Side-chain replacements in a minibinder against a MazF family transcriptional regulator

The target is a MazF family transcriptional regulator from an unclassified Nitrospira.

Target sequence: MFQPCEVVLLPFPFSDLSSTKRRPALILRSLETYGDIVALAVTSRSGHPAGVPLESVDFELGSLPKLSWVRCDQLHTFDQSLILGRIGKLTPEAYRRVLKAVCSGLGCVGGS

Starting binder sequence: MIVIFIKAEDWEEFLEKAFTILKSKGSGNYRAYYKDEDGEKYEAYLDKKGYLRSRVVKEPELQ

Backbone model:
């Protein structure tokens, strides 16, 4: 069972030319009733306005080989059967920073 | 230890190919290796928990 805060390899449809490329993704939620997960793209490209950096200290388990960013504005739903495998797991503190950025980008109010 | 050299466009593609190949090997001491166009060297392996571990390396373990 895949859990929130895990970083996994998922197929991300990006463009017509690279439709089958798998990329790192951060799991936000597992929807066991439907067998789906909600995930955010993880990229090694900097400069995204909604990017939250991930460094080695942000991983409780595993790591990425290069500095990367979670695209907090790139929410996607996938069948969990599409996950190729696990790369790592974020610390609770790093995961909380990501959640805060997601909520901010969605315009959530009432959470403090 | 057995080193497998992988052709990839970038380190993300390397991780994908490494995971697929290393899982197919089952038991054994296998490591995947990739050098990018700038000469930076990457190594990957499956740990005993099944996580794909990877890092930038200064020199390959075996040539």
């Amino acid at each position: 069972m895949f859990q929130p805060c895990e970083v996994v390899l998922l197929p991300f449809p990006f463009s017509d030319l690279s439709s089958t490329k798998r990329r790192p993704a951060l799991i936000l939620r597992s929807l066991e009733t439907y067998g789906d997960i909600v995930a955010l793209a993880v990229t090694s490209r900097s400069g995204h306005p909604a990017g939250v950096p991930l460094e080695s200290v942000d991983f409780e388990l595993g790591s990425l080989p290069k500095l990367s960013w979670v695209r907090c504005d790139q929410l996607h739903t996938f069948d969990q059967s599409l996950i190729l495998g696990r790369i790592g797991k974020l610390t609770p503190e790093a995961y909380r920073r990501v959640l805060k950025a997601v909520c901010s980008g969605l315009g959530c109010v009432g959470g403090s | 230890m057995i080193v497998i050299f992988i052709k990839a466009e970038d380190w993300e593609e390397f991780l994908e190919k490494a995971f697929t190949i290393l899982k197919s090997k089952g038991s054994g001491n296998y490591r995947a290796y990739y050098k990018d166009e700038d000469g930076e060297k990457y190594e990957a392996y499956l740990d005993k928990k099944g996580y794909l571990r990877s890092r930038v390396v200064k020199e390959p373990e075996l040539q």

All structures and effects described here come from computation, and none has been measured by experiment.

1. Scoring of R to N at binder position 53 places it above the starting sequence in predicted binding. Both side chains lie against target G62 from strand 4, so the local contact does not explain the gain. Elsewhere, binder E12 trades a hydrogen bond to target S44 for a salt bridge with target K21, while binder E16 and Y51 reach target L84 and L61, respectively. This candidate becomes the parent sequence.

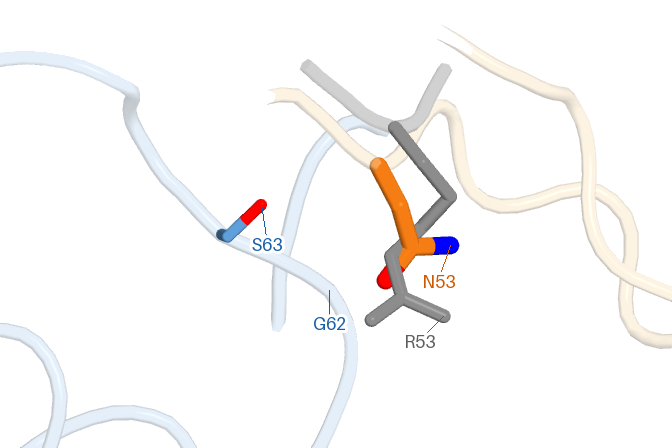
R to N at binder position 53 near target G62 and S63, with the old side chain gray, the new one orange and target residues blue. In every panel, a dashed line is a polar contact in that particular model; only those that persist from model to model count as bonds in the text.

2. For W to M at position 11, in helix 1, the prediction is that binding deteriorates sharply. The tryptophan covers target P24, S44, P65 and K66, whereas the slimmer methionine misses P24. Neighbouring binder E12 touches target R23 but also loses P24, along with its salt bridge to target K21. Leaving the proline uncovered may account for the drop. The parent sequence stays.

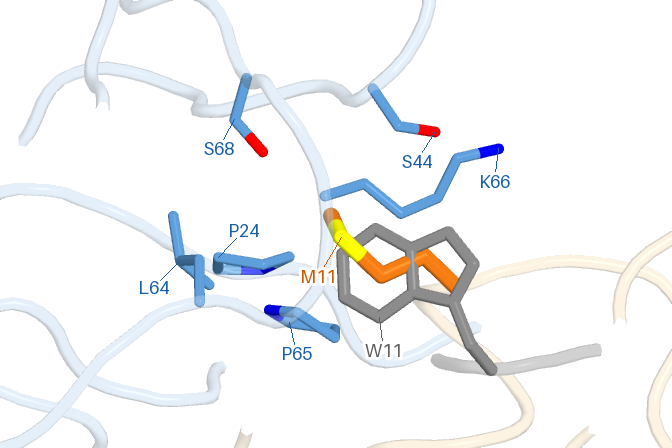
W to M at position 11, with target P24, S44, P65 and K66.

3. When E to F at position 12 and F to M at position 19 are introduced, the modelled complex is tighter. Both lie in helix 1. Binder F12 gives up the salt bridge to target K21 and spreads over target R23, P24, T43 and S44, while binder W11 leaves P24. Binder M19 adds target L9 and R86 to the existing contacts with L84 and G85, and binder K23 gains a hydrogen bond to the target L84 backbone. Broader nonpolar packing probably helps, although neither replacement is isolated. Both carry forward.

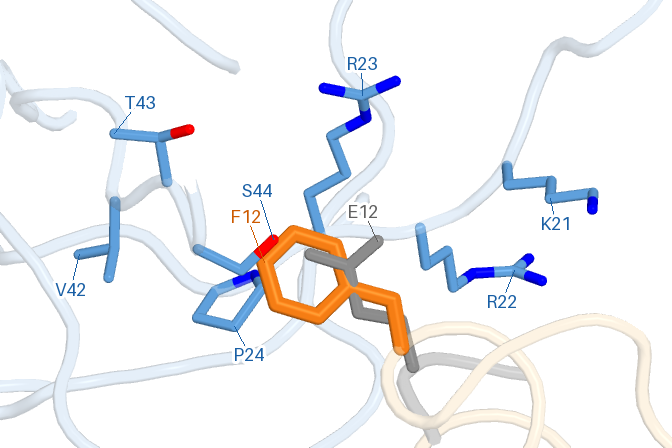
E to F at position 12, with target K21, R23, P24, T43 and S44.

4. The next candidate has E to D at position 9, W to M at 11 and E to D at 16, and is predicted to be neither stronger nor weaker than the parent sequence. Binder loop residue 9 loses only a marginal contact with target K21. Binder M11 holds target P65 and K66 but releases S44 and L64, and binder D16 keeps the salt bridge to target R22. Methionine may be tolerated here because binder F12 now covers target P24 and S44. Nothing is adopted.

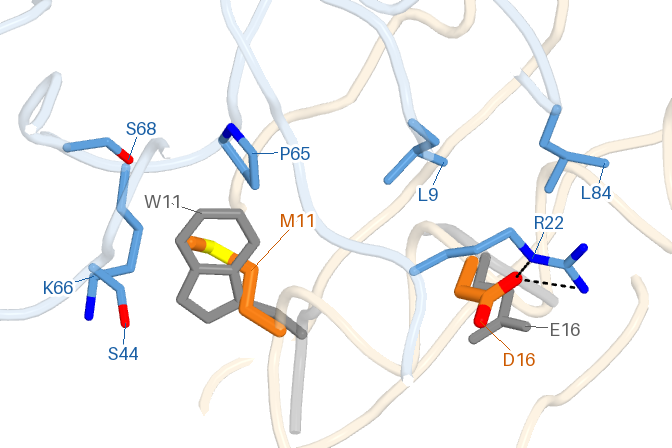
W to M at position 11 and E to D at 16, with target R22, S44, P65 and K66.

5. Taken together, W to M at position 11, E to D at 13 and E to D at 16 are expected to give about the same affinity as the parent sequence. Binder M11 again retains only target P65 and K66. Binder residue 13 goes from no stable contact to grazing target K21, and D16 preserves the glutamate's interactions with target R22. The parent sequence is unchanged.

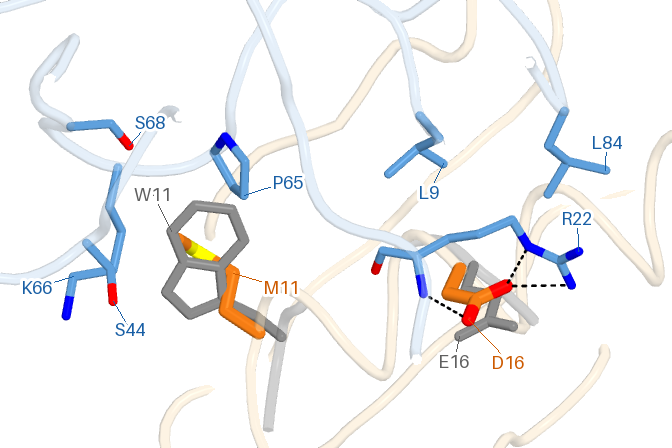
E to D at position 16 and W to M at 11, with target R22, S44, P65 and K66.

6. Scoring of W to L at position 11, M to R at 19 and K to F at 49 places the candidate far below the parent sequence in predicted binding. No reliable bound arrangement emerges, so its contacts are unknown. In the parent, binder loop residue K49 touches target L61, and binder M19 rests on target L9, L84, G85 and R86. Arginine would plausibly suit that largely nonpolar patch poorly, but any of the three replacements could contribute. All are discarded.

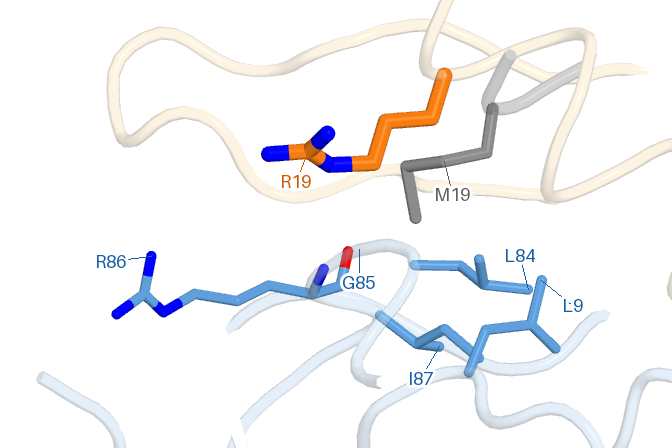
M to R at position 19, with target L9, L84, G85 and R86.

7. With K to Q at position 23, predicted binding holds steady. Either side chain donates a hydrogen bond from helix 1 to the backbone of target L84, which suggests that this contact does not need a positive charge. The parent sequence keeps lysine.

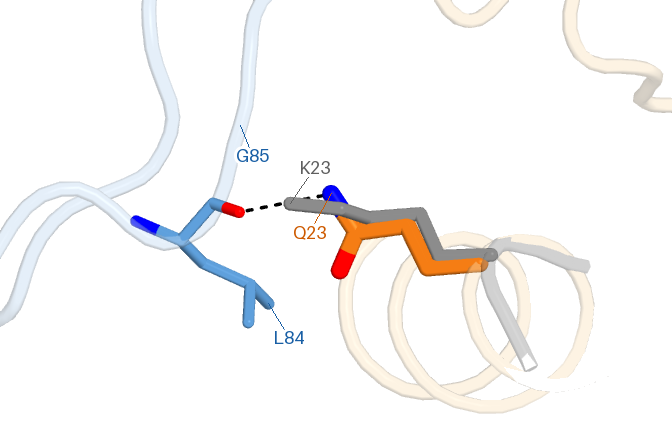
K to Q at position 23, with target L84 and G85.

8. When E to D is introduced at both positions 13 and 16, the modelled complex is essentially no different in strength. Neither acid at binder position 13 engages the target consistently. Binder D16, one methylene shorter than glutamate, still packs against target R22, pairs with its charge and hydrogen-bonds to its backbone. Either length appears adequate, and the parent sequence stands.

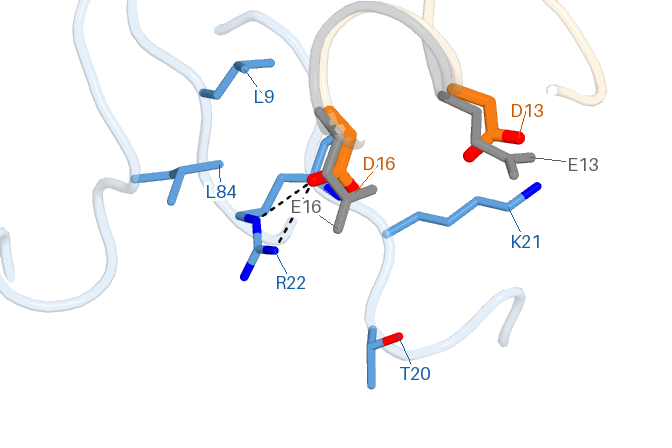
E to D at positions 16 and 13, with target T20, K21 and R22.

9. The candidate with F to V at position 12 is predicted to bind neither more nor less strongly than the parent sequence. Valine touches only target R23, giving up the ring's contacts with target P24, T43 and S44. The contacts do not explain why this costs so little, but the result cautions against crediting the ring alone for the gain in candidate 3. Phenylalanine stays.

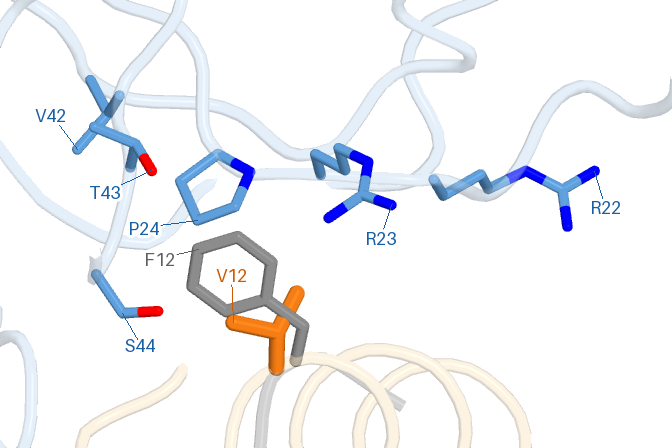
F to V at position 12, with target R23, P24, T43 and S44.

10. Combined, L to I at position 15 and E to N at 16 are predicted to bind the target less tightly than the parent sequence. Binder residue 15, in helix 1, only brushes target L9, L64 and I87 in either form. Binder N16 keeps the packing and backbone hydrogen bond with target R22 and adds target L9, but its neutral amide cannot form the salt bridge. The missing charge is a likely cause, though it is not tested separately. Neither replacement is kept.

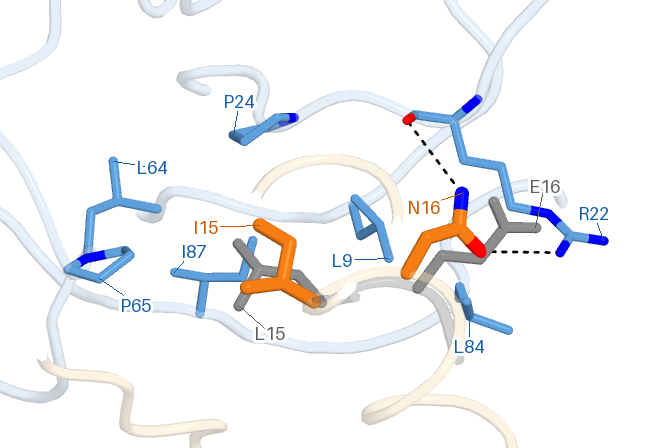
E to N at position 16 and L to I at 15, with target L9, R22, L64 and I87.

11. Scoring of E to D at position 40 with L to K at 52 puts predicted binding far below that of the parent sequence. The candidate cannot be placed on the target with confidence. In the parent, binder E40 on strand 3 forms a salt bridge with target K66, and binder L52 on strand 4 makes a backbone-to-backbone hydrogen bond with target R86. A shorter acid might fall short of K66, and a lysine near R86 might be repelled, but the two effects cannot be separated. The pair is dropped.

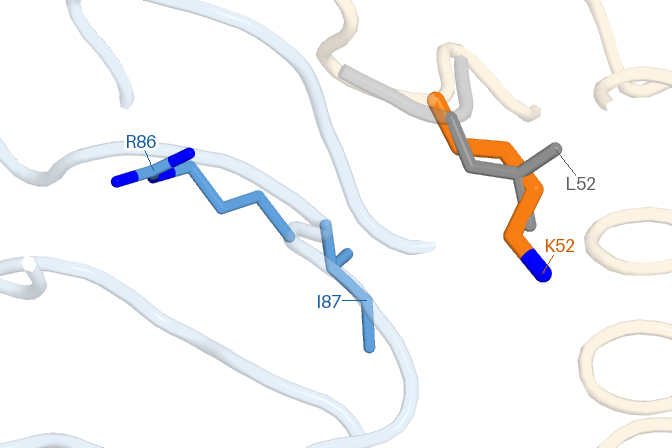
L to K at position 52, with target R86 and I87.

12. For E to L at position 16, M to K at 19 and N to R at 53, the computed result is that binding deteriorates severely. Again there is no dependable model of the complex. The replacements remove the acid facing target R22, put a positive charge where methionine meets target L9 and L84, and restore the original arginine at the position facing target G62. Each could be unfavourable, and the parent sequence is retained.

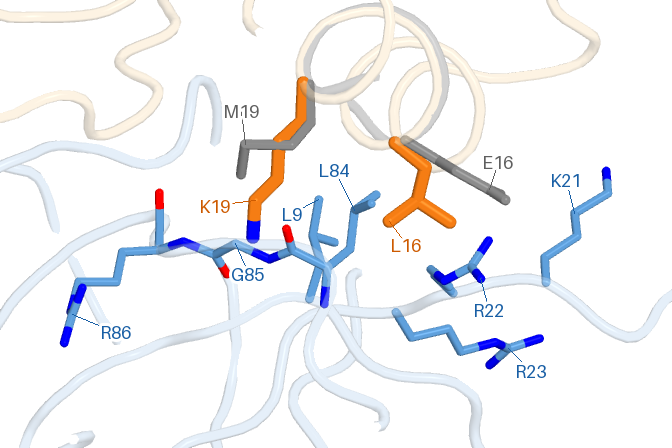
E to L at position 16 and M to K at 19, laid onto the parent's pose, with target L9, R22, L84 and R86.

13. When V to I is introduced at position 56, the predicted complex is about as tight as before. Both branched side chains lie against target K66 from strand 4, and the extra carbon finds no new partner. Valine remains in the parent sequence.

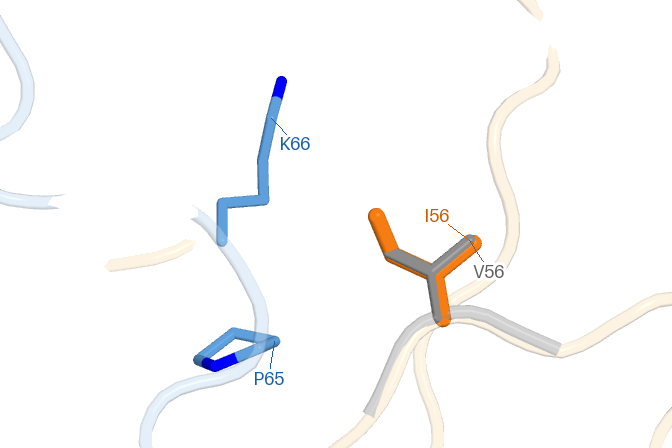
V to I at position 56, with target P65 and K66.

14. The candidate with F to Q at position 12, M to N at 19 and T to W at 20 is predicted to be much the weaker binder. Binder Q12 only skims the target surface that phenylalanine covers. Binder N19 hydrogen-bonds to the target L84 backbone but loses all of methionine's packing, and binder W20 lacks even threonine's light contact with that leucine. Since valine is tolerated at position 12, lost packing at 19 is a plausible but unproven cause. None is adopted.

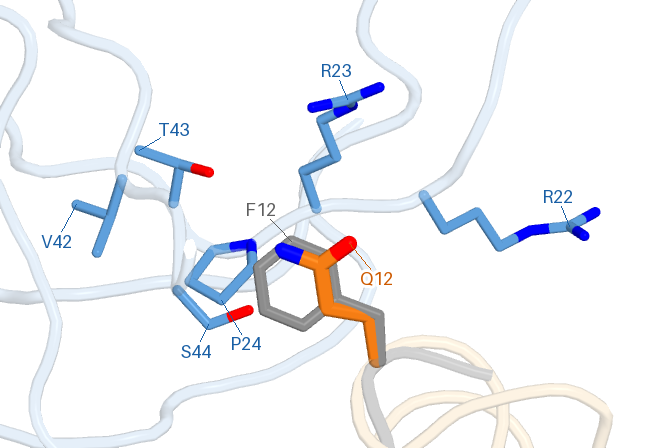
F to Q at position 12, with target R23, P24, T43 and S44.

15. Taken alone, E to K at position 16 is expected to bind less tightly than the parent sequence. Lysine still lies against target R22, but the salt bridge and backbone hydrogen bond give way to two positive charges in close proximity. Binder W11 also loses target L64. This single replacement is the clearest evidence that position 16 prefers an acid, and glutamate stays.

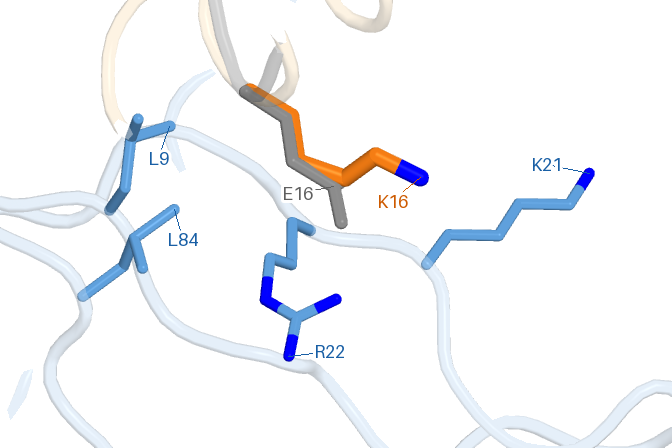
E to K at position 16, with target L9, K21, R22 and L84.

16. Scoring of F to D at position 12 with E to F at 16 places the candidate below the parent sequence in predicted binding. Binder D12 reaches only target R23. Binder F16 packs against target R22 and L84 without the former polar bonds. Target K66 also loses binder E40 and Y42, pairing with binder D36 instead. The result again fits a preference for an acid at 16, though other contacts shift too. The parent sequence is kept.

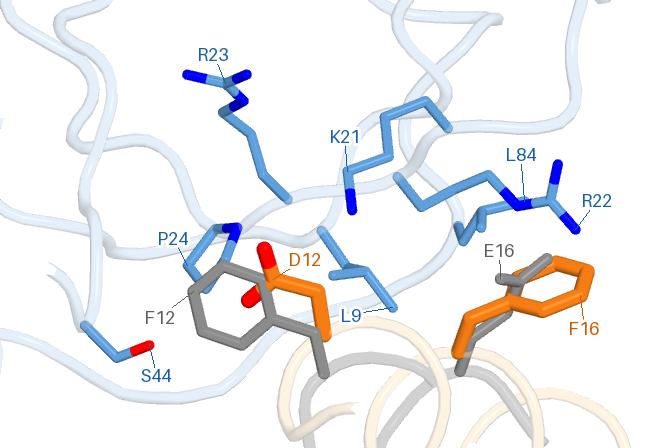
F to D at position 12 and E to F at 16, with target R22, R23, P24 and L84.

17. With E to D at position 16, K to Q at 23 and K to W at 41, predicted binding improves. Binder D16 and Q23 reproduce their predecessors' contacts with target R22 and L84, and both appear earlier in candidates that match the parent. Binder residue 41, on strand 3, has no persistent target contact as either lysine or tryptophan. The contacts therefore leave the gain unexplained, and no single replacement can be credited. All three enter the parent sequence.

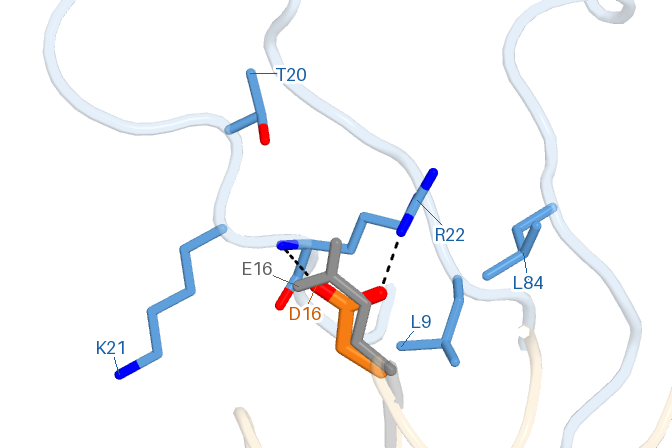
E to D at position 16, with target K21, R22 and L84.

18. When L to M at position 15, L to I at 52 and S to K at 54 are introduced, the modelled complex is far weaker. Locally, contacts increase. Binder M15 packs against target L9, P24 and I87, binder I52 keeps its backbone bond to target R86 and adds I87, and binder K54 adds a hydrogen bond to the target S63 backbone. However, binder M19 loses target R86, and binder E40 and V56 lose target K66, which pairs with binder D36. The new side chains may displace the binder from a better fit. They are not carried forward.

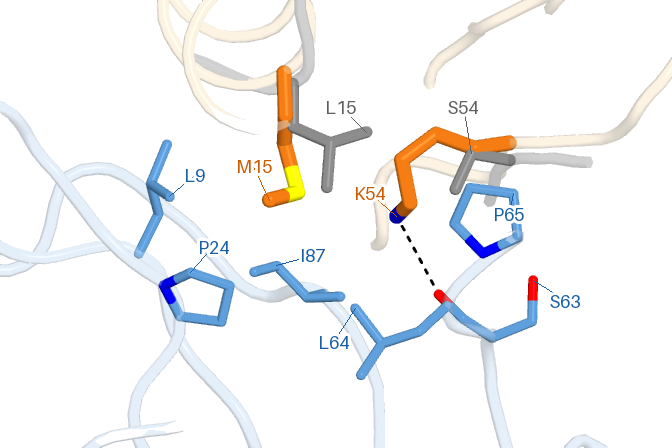
S to K at position 54 and L to M at 15, with target L9, P24, S63, P65 and I87.

19. The candidate with T to E at position 20 is predicted to bind about as strongly as the parent sequence. Both side chains make only glancing contact with target R22 and L84 from helix 1, and the new acid forms no salt bridge with the arginine. Threonine is retained.

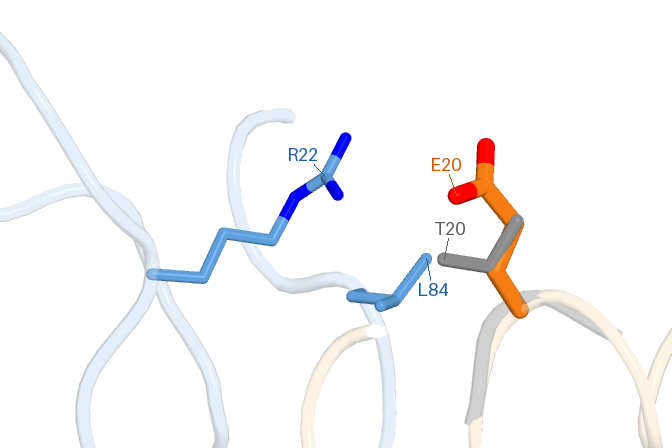
T to E at position 20, with target R22 and L84.

Candidate 17 is the best design overall, with a confidently modelled interface and far better predicted binding than the start. It carries F12, D16, M19, Q23, W41 and N53.

Final binder sequence: MIVIFIKAEDWFEFLDKAMTILQSKGSGNYRAYYKDEDGEWYEAYLDKKGYLNSRVVKEPELQ

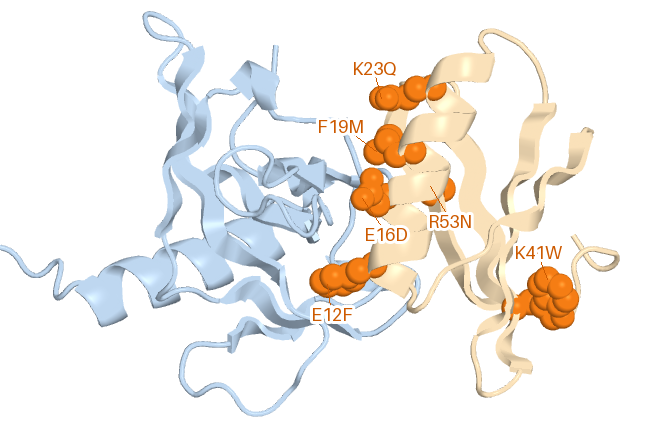
The whole final complex, with the target pale blue, the binder pale orange and side chains that differ from the start as orange spheres.

The predictions favor a binder that combines nonpolar packing with acids facing the target's basic residues. On helix 1, position 16 prefers aspartate or glutamate opposite target R22. Position 19 suits methionine against target L9 and L84 to R86, and position 23 accepts glutamine or lysine as a donor to the target L84 backbone. W11 and F12 cover target P24, S44 and the L64 to K66 loop. A smaller side chain is tolerated at either position while the other remains aromatic.

On the binder's strands, the favored design keeps E40, Y42 and V56 against target K66, and N53 and S54 along target G62 to P65. Binder Y51 hydrogen-bonds to target E6 and covers target R86 to K89, while L52 pairs with the target R86 backbone. Y42 and Y51 are never varied, so their importance rests on contacts alone.

The predictions argue against a positive charge at position 16 and against methionine at 11 when position 12 is glutamate. On the weaker evidence of combined replacements, they also disfavor neutral residues at 16, polar or charged residues at 19, and changes at 15, 40, 52 and 54, even when those changes add contacts.